# Designing a minibinder against a DegV family protein

The surface covered by this 72-residue helical minibinder belongs to a DegV family protein from Mycoplasmopsis felis. It combines loops, short stretches of helix and strand, and a mixture of greasy and polar side chains. The structures and binding effects described here are computed, and none has been measured.

Target sequence: MKNIAIVVDSSCGLTENQAKKLDLFYLPLMIEVDGKVYREGIDVSSENLFEVFTLKSSKATTSATPIGYASELFTELSKKYDYIVVFPISQYLSSQYKFLKTLEKDFDKLRIIESVNISFTILEQINRFKDIYSKTQDIQKAIDECSNEIMN

Starting binder: GKVEKAIEAIEEFMRGNPKESYKKIEKLVKELSEEELEEVFKRLREMIKKGEFGAVLFRIVINVFEIHNDAQ

The two are predicted to dock like this:
Amino acid sequence: MKNIAIVVDSSCGLTENQAKKLDLFYLPLMIEVDGKVYREGIDVSSENLFEVFTLKSSKATTSATPIGYASELFTELSKKYDYIVVFPISQYLSSQYKFLKTLEKDFDKLRIIESVNISFTILEQINRFKDIYSKTQDIQKAIDECSNEIMN
Amino acid sequence: GKVEKAIEAIEEFMRGNPKESYKKIEKLVKELSEEELEEVFKRLREMIKKGEFGAVLFRIVINVFEIHNDAQ
């Protein structure tokens, strides 16, 4: 049995604390409102979004996880796990997938799942991955098959 | 009207067809008046309050604001 670290970003709908309770590692996506940067699922969530952002804000944007943060996490996980499997925000919503994919050349244990999903469907994809892997012990099959069935 | 169509597109997006639904959201949001945008945000706030679609809904709120603001 291989030891697998499962990593999500904030697009899965969990806060960092909720992800930790599910044994998931976490990459915050970023939000900038009027020059101040917030970590999704850490500094801002559904509970306080409208305290941070109003229609009178002059600028609000989203961005990917900082590369230094991601690289540091993958470095630490590589010491403890046989594989690092990342389920990122849909590539149709963010450059996160494409950006993280470039890190595979630096981390031979890293597997970035091609995602067309957001919110609870990412969590369903993770559960499918775990189920396939637990039954087959074939990580490549789990990677391939967890992605192909989420398009609906 | 326009508000209802925008909300329907956001809900479709959240149900798992983000590629086509996001393009539809962009088109519809660009055409909203400020009053219509305020109504969309009111409805999104109610959905967030009910716990619908989880934390990702606030990312949608920011994206909708950005789309509309850039079109003005």

Binder helix 4 runs through the middle of the site. Helix 3 lies against target F50, F53 and L55, while helices 1 and 2 reach target Y92, L93 and I118. Every substitution is made in the binder, and each variant is compared with the current lead, initially the starting design. The lead changes only when a variant outranks it.

## Helix 4 and its flanking helices

The first variant combines F53->L, at a loop position with no stable target contact, and I62->L, whose isoleucine sits against target F53, A60, T61 and T62. It ranks lower. No reliable bound arrangement emerges, so the contacts cannot tell us which change is responsible.

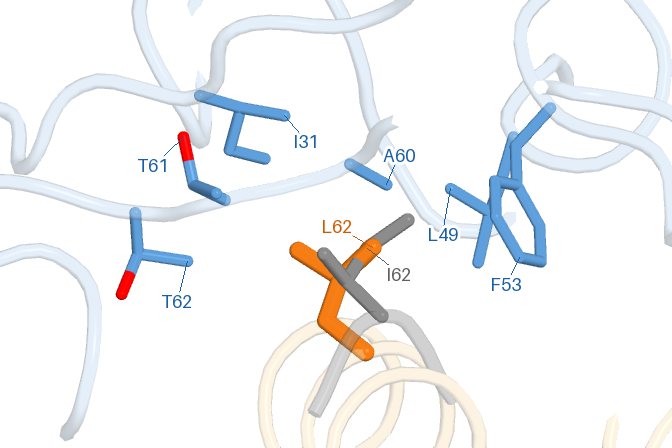
I62->L near target F53, A60 and T62, with the old side chain in gray, the new one in orange and target residues in blue. Each close-up shows one of several predicted models, with close polar atoms joined by dashes; the text counts only contacts that most of the models share.

Next come A55->G, beside target G13, and R59->P. The arginine touches target L29 and I89, forms a salt bridge with E40 and hydrogen-bonds to T62. The pair is predicted to be tolerated. Proline meets target I89 and L93, and binder P18 gains target V116, so nonpolar contact may offset the lost polar bonds.

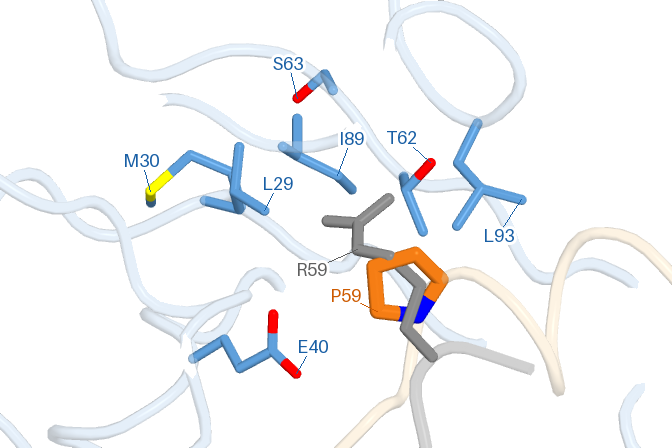
R59->P among target L29, E40, T62, I89 and L93.

K19->R alters a contact with target Y92, and V61->L one with target F50 and F53. The ranking hardly moves. Both new residues keep the same partners, as is plausible when charge and hydrophobicity are conserved.

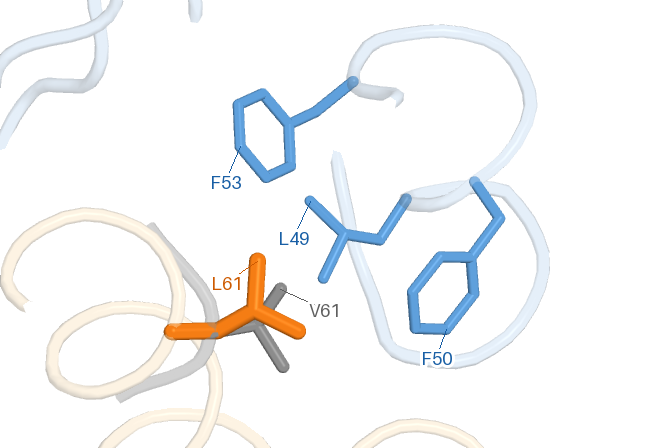
V61->L beside target L49, F50 and F53.

In helix 3, L37->Q and E38->M replace residues resting on target L55, while R45->K replaces one against target F50. This variant comes out behind in the prediction. Its placement on the target is uncertain, leaving the cause unresolved.

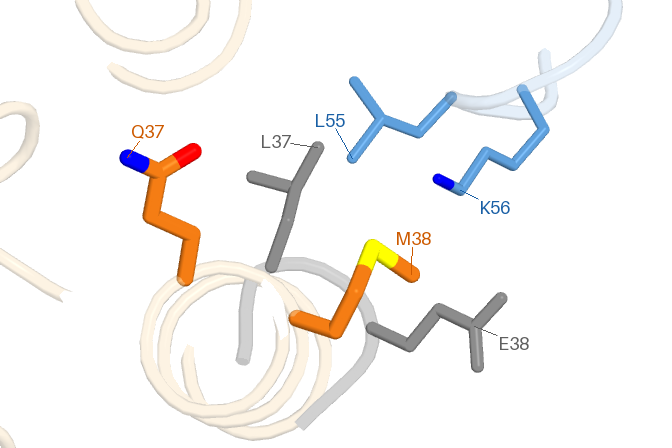
E38->M and L37->Q near target L55 and K56.

F13->G removes a ring touching target L93 and I118, and I62->R puts a charge where isoleucine meets target F53 and A60. The variant ranks far lower, with no dependable docked structure. Glycine can loosen a helix and burying a charge is costly, so either might contribute.

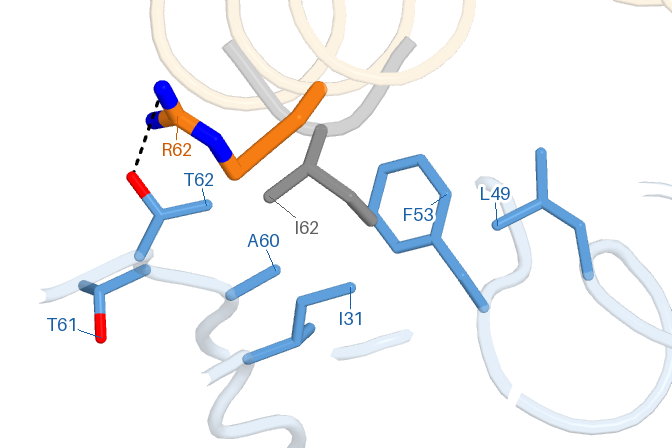
I62->R near target I31, F53, A60 and T62.

A55->L and I62->W enlarge the side chains facing target G13 and the target F53 patch, respectively. The modelled interaction gets weaker. Again the binder finds no convincing position, so crowding is only a guess.

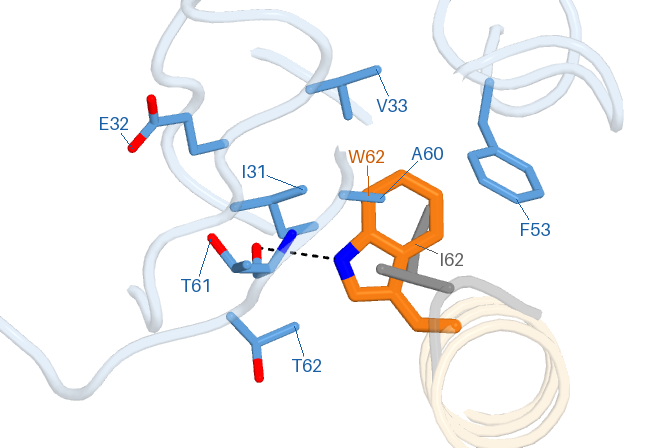
I62->W with target I31, V33, F53 and A60.

## Around target G13 and S119

F13->L shrinks the residue against target L93 and I118, and V56->A trims the one against target S11. This pair comes out far ahead in the prediction and becomes the current lead. L13 keeps both partners, while A56 adds target I118 and S119. Binder P18 gains target S90, L93 and V116, although binder F58 loses target I31 and E40. Smaller side chains may let this side of the binder settle closer, but neither substitution is tested alone.

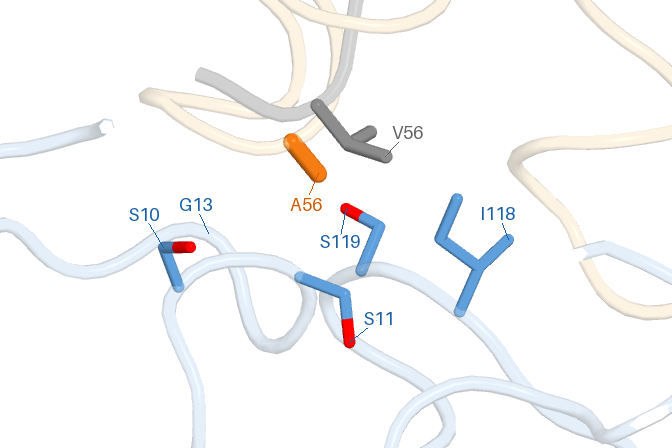
V56->A beside target S11, I118 and S119.

The next variant carries F53->W, N63->S and F65->L. In the lead, binder F53 touches target F120 and bonds through its backbone to S119, N63 hydrogen-bonds to target T62, and F65 covers target F53, L55, S57, K59 and A60. The combination is predicted to be severely damaging. W53 only grazes its neighbours, S63 has no lasting partner, and L65 retains just target F53. These losses probably add up.

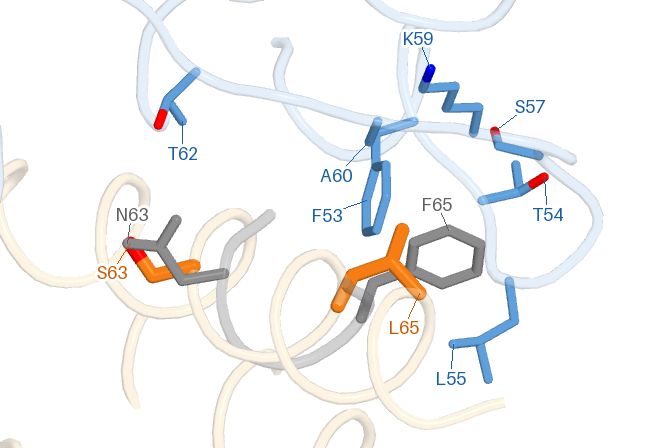
F65->L and N63->S near target F53, L55, A60 and T62.

R15->N changes a residue that merely brushes target T121, and A55->R one that touches target G13 and shares a backbone hydrogen bond with it. The variant ranks lower. R55 keeps that bond, reaches target T15 and S45, and hydrogen-bonds to S46. The added contacts do not explain the decline, though confining a long charged side chain may carry a cost.

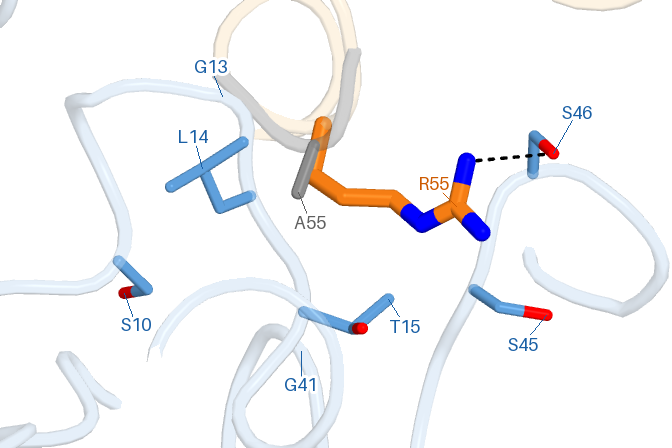
A55->R among target G13, T15, S45 and S46.

I48->T, against target S46 and F50, is paired with A55->V, again at target G13. The modelled interaction gets stronger, and both substitutions are carried forward. T48 keeps its partners, while V55 preserves the backbone bond and adds target L14, T15, E40 and G41. Valine plausibly fills a small hollow, although threonine may share the credit.

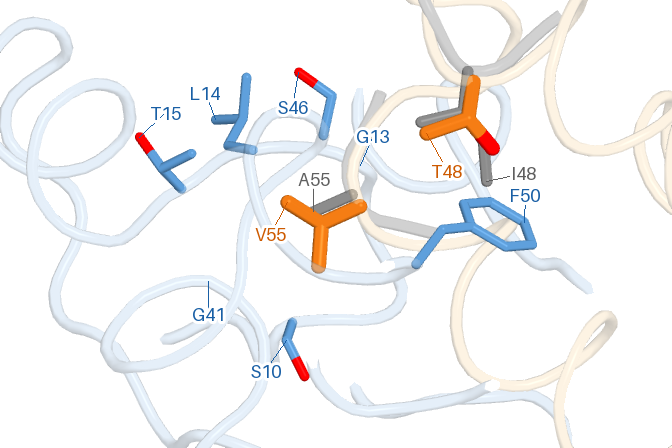
A55->V and I48->T near target G13, T15, G41, S46 and F50.

## The patch around target F53 and L55

E38->F changes a neighbour of target L55, and F65->Y adds a hydroxyl to the ring spanning target F53 to A60. The prediction is essentially unchanged. F38 still meets target L55, and Y65 holds target F53, L55 and A60 while bonding to the S57 backbone. Either aromatic ring appears able to cover this patch.

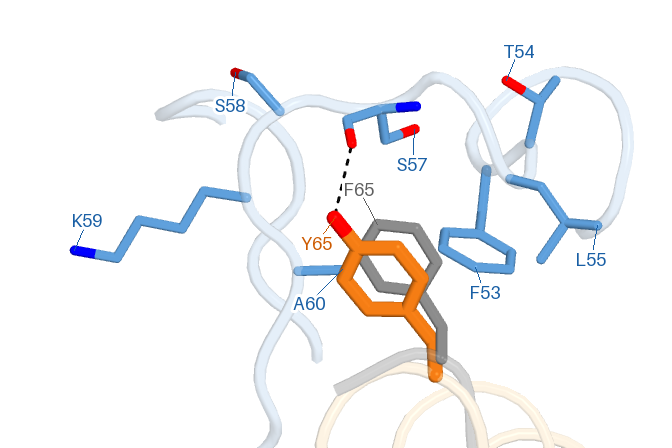
F65->Y beside target F53, L55, S57 and A60.

F41->E replaces a ring lying on target F53 and L55. It comes with L44->I, only marginally near target F50, and I62->L, whose isoleucine contacts now include target I31. The variant falls far behind in the prediction. E41 loses target F53, L62 loses target T61, and binder V55 loses its backbone bond to target G13. A new salt bridge from binder E38 to target K56 does not rescue it. Placing a carboxylate on a greasy patch is a likely cause, though I62->L also appeared in an earlier lower-ranked variant.

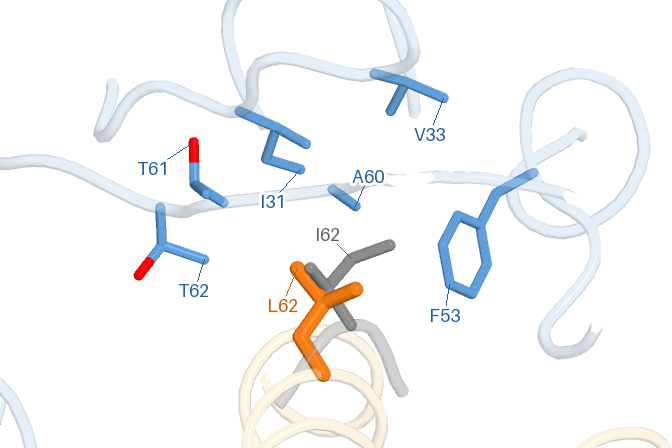
I62->L among target I31, F53, A60, T61 and T62.

## Target E40 and the loops near S90

R59->F removes the salt bridge to target E40 and the hydrogen bond to T62, while N69->K changes a residue faintly touching target S58. The two are predicted to be tolerated. F59 lies against target T62, I89 and L93 and bonds to E40 through its backbone, and K69 settles against target S58. As with proline, the salt bridge seems replaceable.

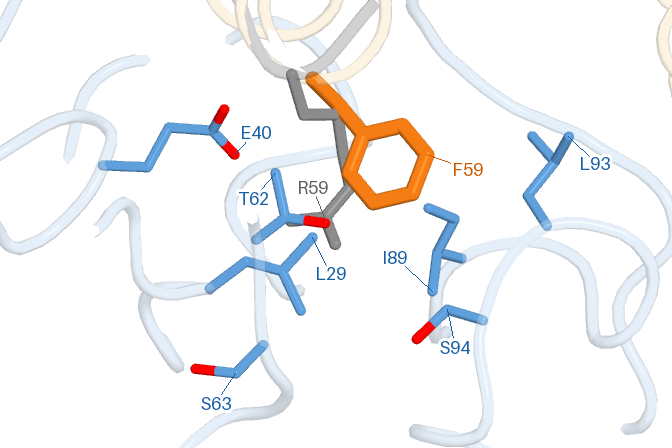
R59->F near target E40, T62, I89 and L93.

P18->T alters the residue on target S90, L93 and V116. With it come F58->N, against target V44, S45, S46 and L49, and R59->H, at target L29, E40 and T62. The set is predicted to be advantageous and becomes the current lead. T18 hydrogen-bonds to target S90 and the V116 backbone, N58 to the target S45 backbone, and H59 to target E40. The backbone of binder G54 also gains a bond to target S46. Compact polar side chains seem to suit these exposed polar groups, but their individual contributions are unknown.

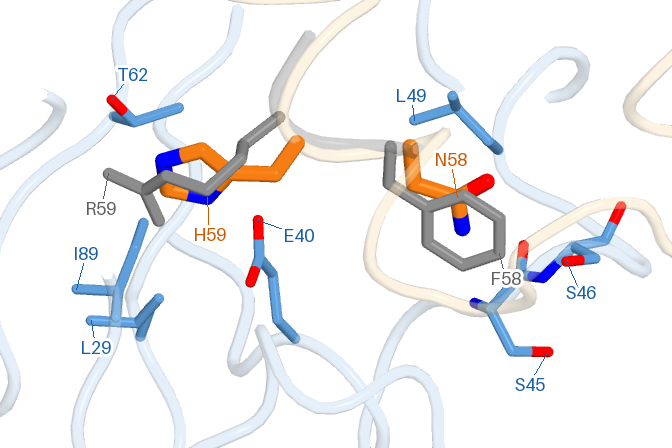
R59->H and F58->N with target L29, E40, S45, L49 and T62.

## Target Y92 and the rim near S46

K19->Q, on target Y92, accompanies V55->L, whose valine nestles among target G13, T15, E40, G41 and S45. This variant ranks lower. Q19 keeps its partner, whereas L55 trades target T15 for S10, and binder M14 and T48 lose target I118 and S46, respectively. The larger leucine may nudge the binder out of place.

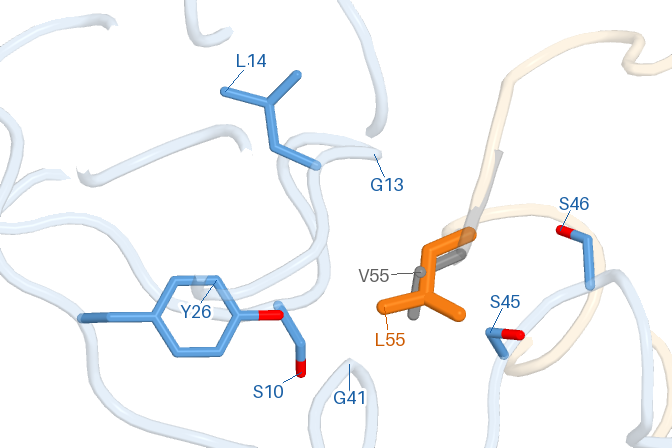
V55->L among target S10, G13, G41 and S45.

R15->Y changes the glancing contact with target T121, and K19->N shortens the side chain on target Y92. The variant ranks about level with the lead. Y15 reaches target F120 and N19 stays on Y92, suggesting that position 19 needs no positive charge.

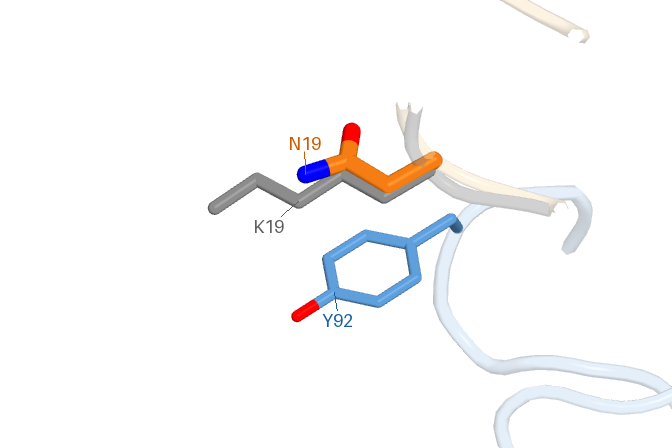
K19->N beside target Y92.

L13->R, L37->I and T48->K replace residues on target L93, on L55, and on S46 and F50, respectively. The modelled interaction gets much weaker. All three keep those partners, and K48 adds target L49 and a bond to the S46 backbone. Contacts alone therefore do not account for the result, but bringing charges against hydrophobic side chains may be costly.

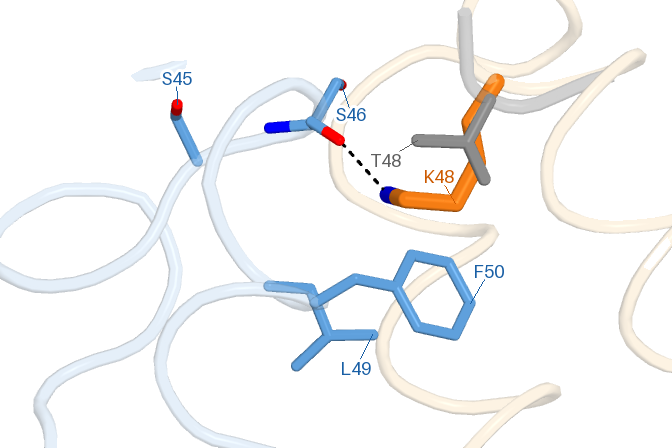
T48->K near target S45, S46, L49 and F50.

R15->L sits at the fringe by target T121, G54->N replaces a loop glycine whose backbone bonds to target S46, and N63->T changes a hydrogen-bond partner of target T62. The variant comes out behind in the prediction. L15 remains peripheral, N54 turns to target G13 and S119 instead of S46, and T63 only skims T62. Losing the two original bonds may outweigh the new one to S119.

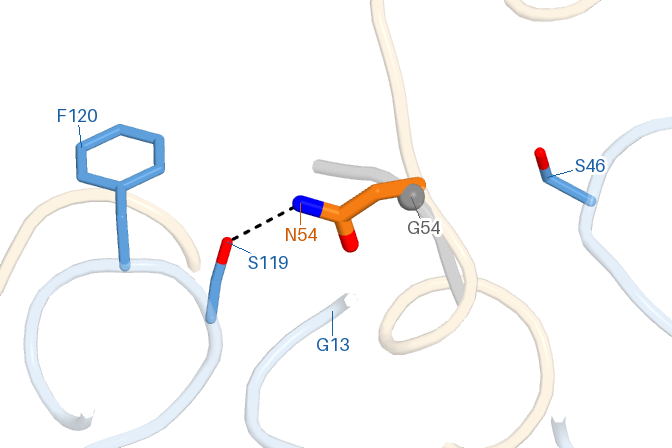
G54->N near target G13, S46, S119 and F120.

## What the target asks of a binder

The best design carries F13->L, P18->T, I48->T, A55->V, V56->A, F58->N and R59->H. It ranks far higher than the start, and its interface is predicted with confidence.

Final binder: GKVEKAIEAIEELMRGNTKESYKKIEKLVKELSEEELEEVFKRLREMTKKGEFGVALNHIVINVFEIHNDAQ

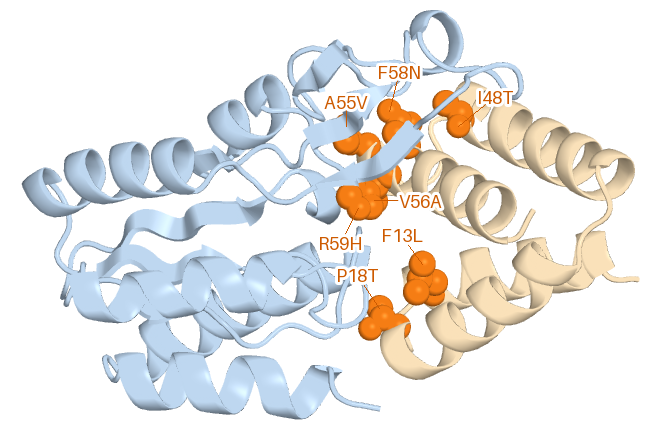
The whole final complex, with the target in pale blue, the binder in pale orange and side chains that differ from the start as orange spheres.

Because substitutions came in groups, single-position preferences remain inferences. The predictions favor a hydrophobic core over target F50, F53, L55 and A60, built from binder F41, valine or leucine at 61, isoleucine at 62 and an aromatic ring at 65. They also favor leucine at 13 against target L93, and compact residues in the loop and start of helix 4: G54, V55 and A56.

Around that core, the predictions favor modest polar side chains: binder T18 toward target S90 and V116, T48 by S46, N58 toward S45, H59 toward E40 and N63 toward T62. Binder positions 19 and 59 accept varied chemistry. The changes to avoid, on this evidence, are charges at 13, 41, 48 or 62, side chains larger than valine at 55, and a smaller, nonaromatic residue at 65.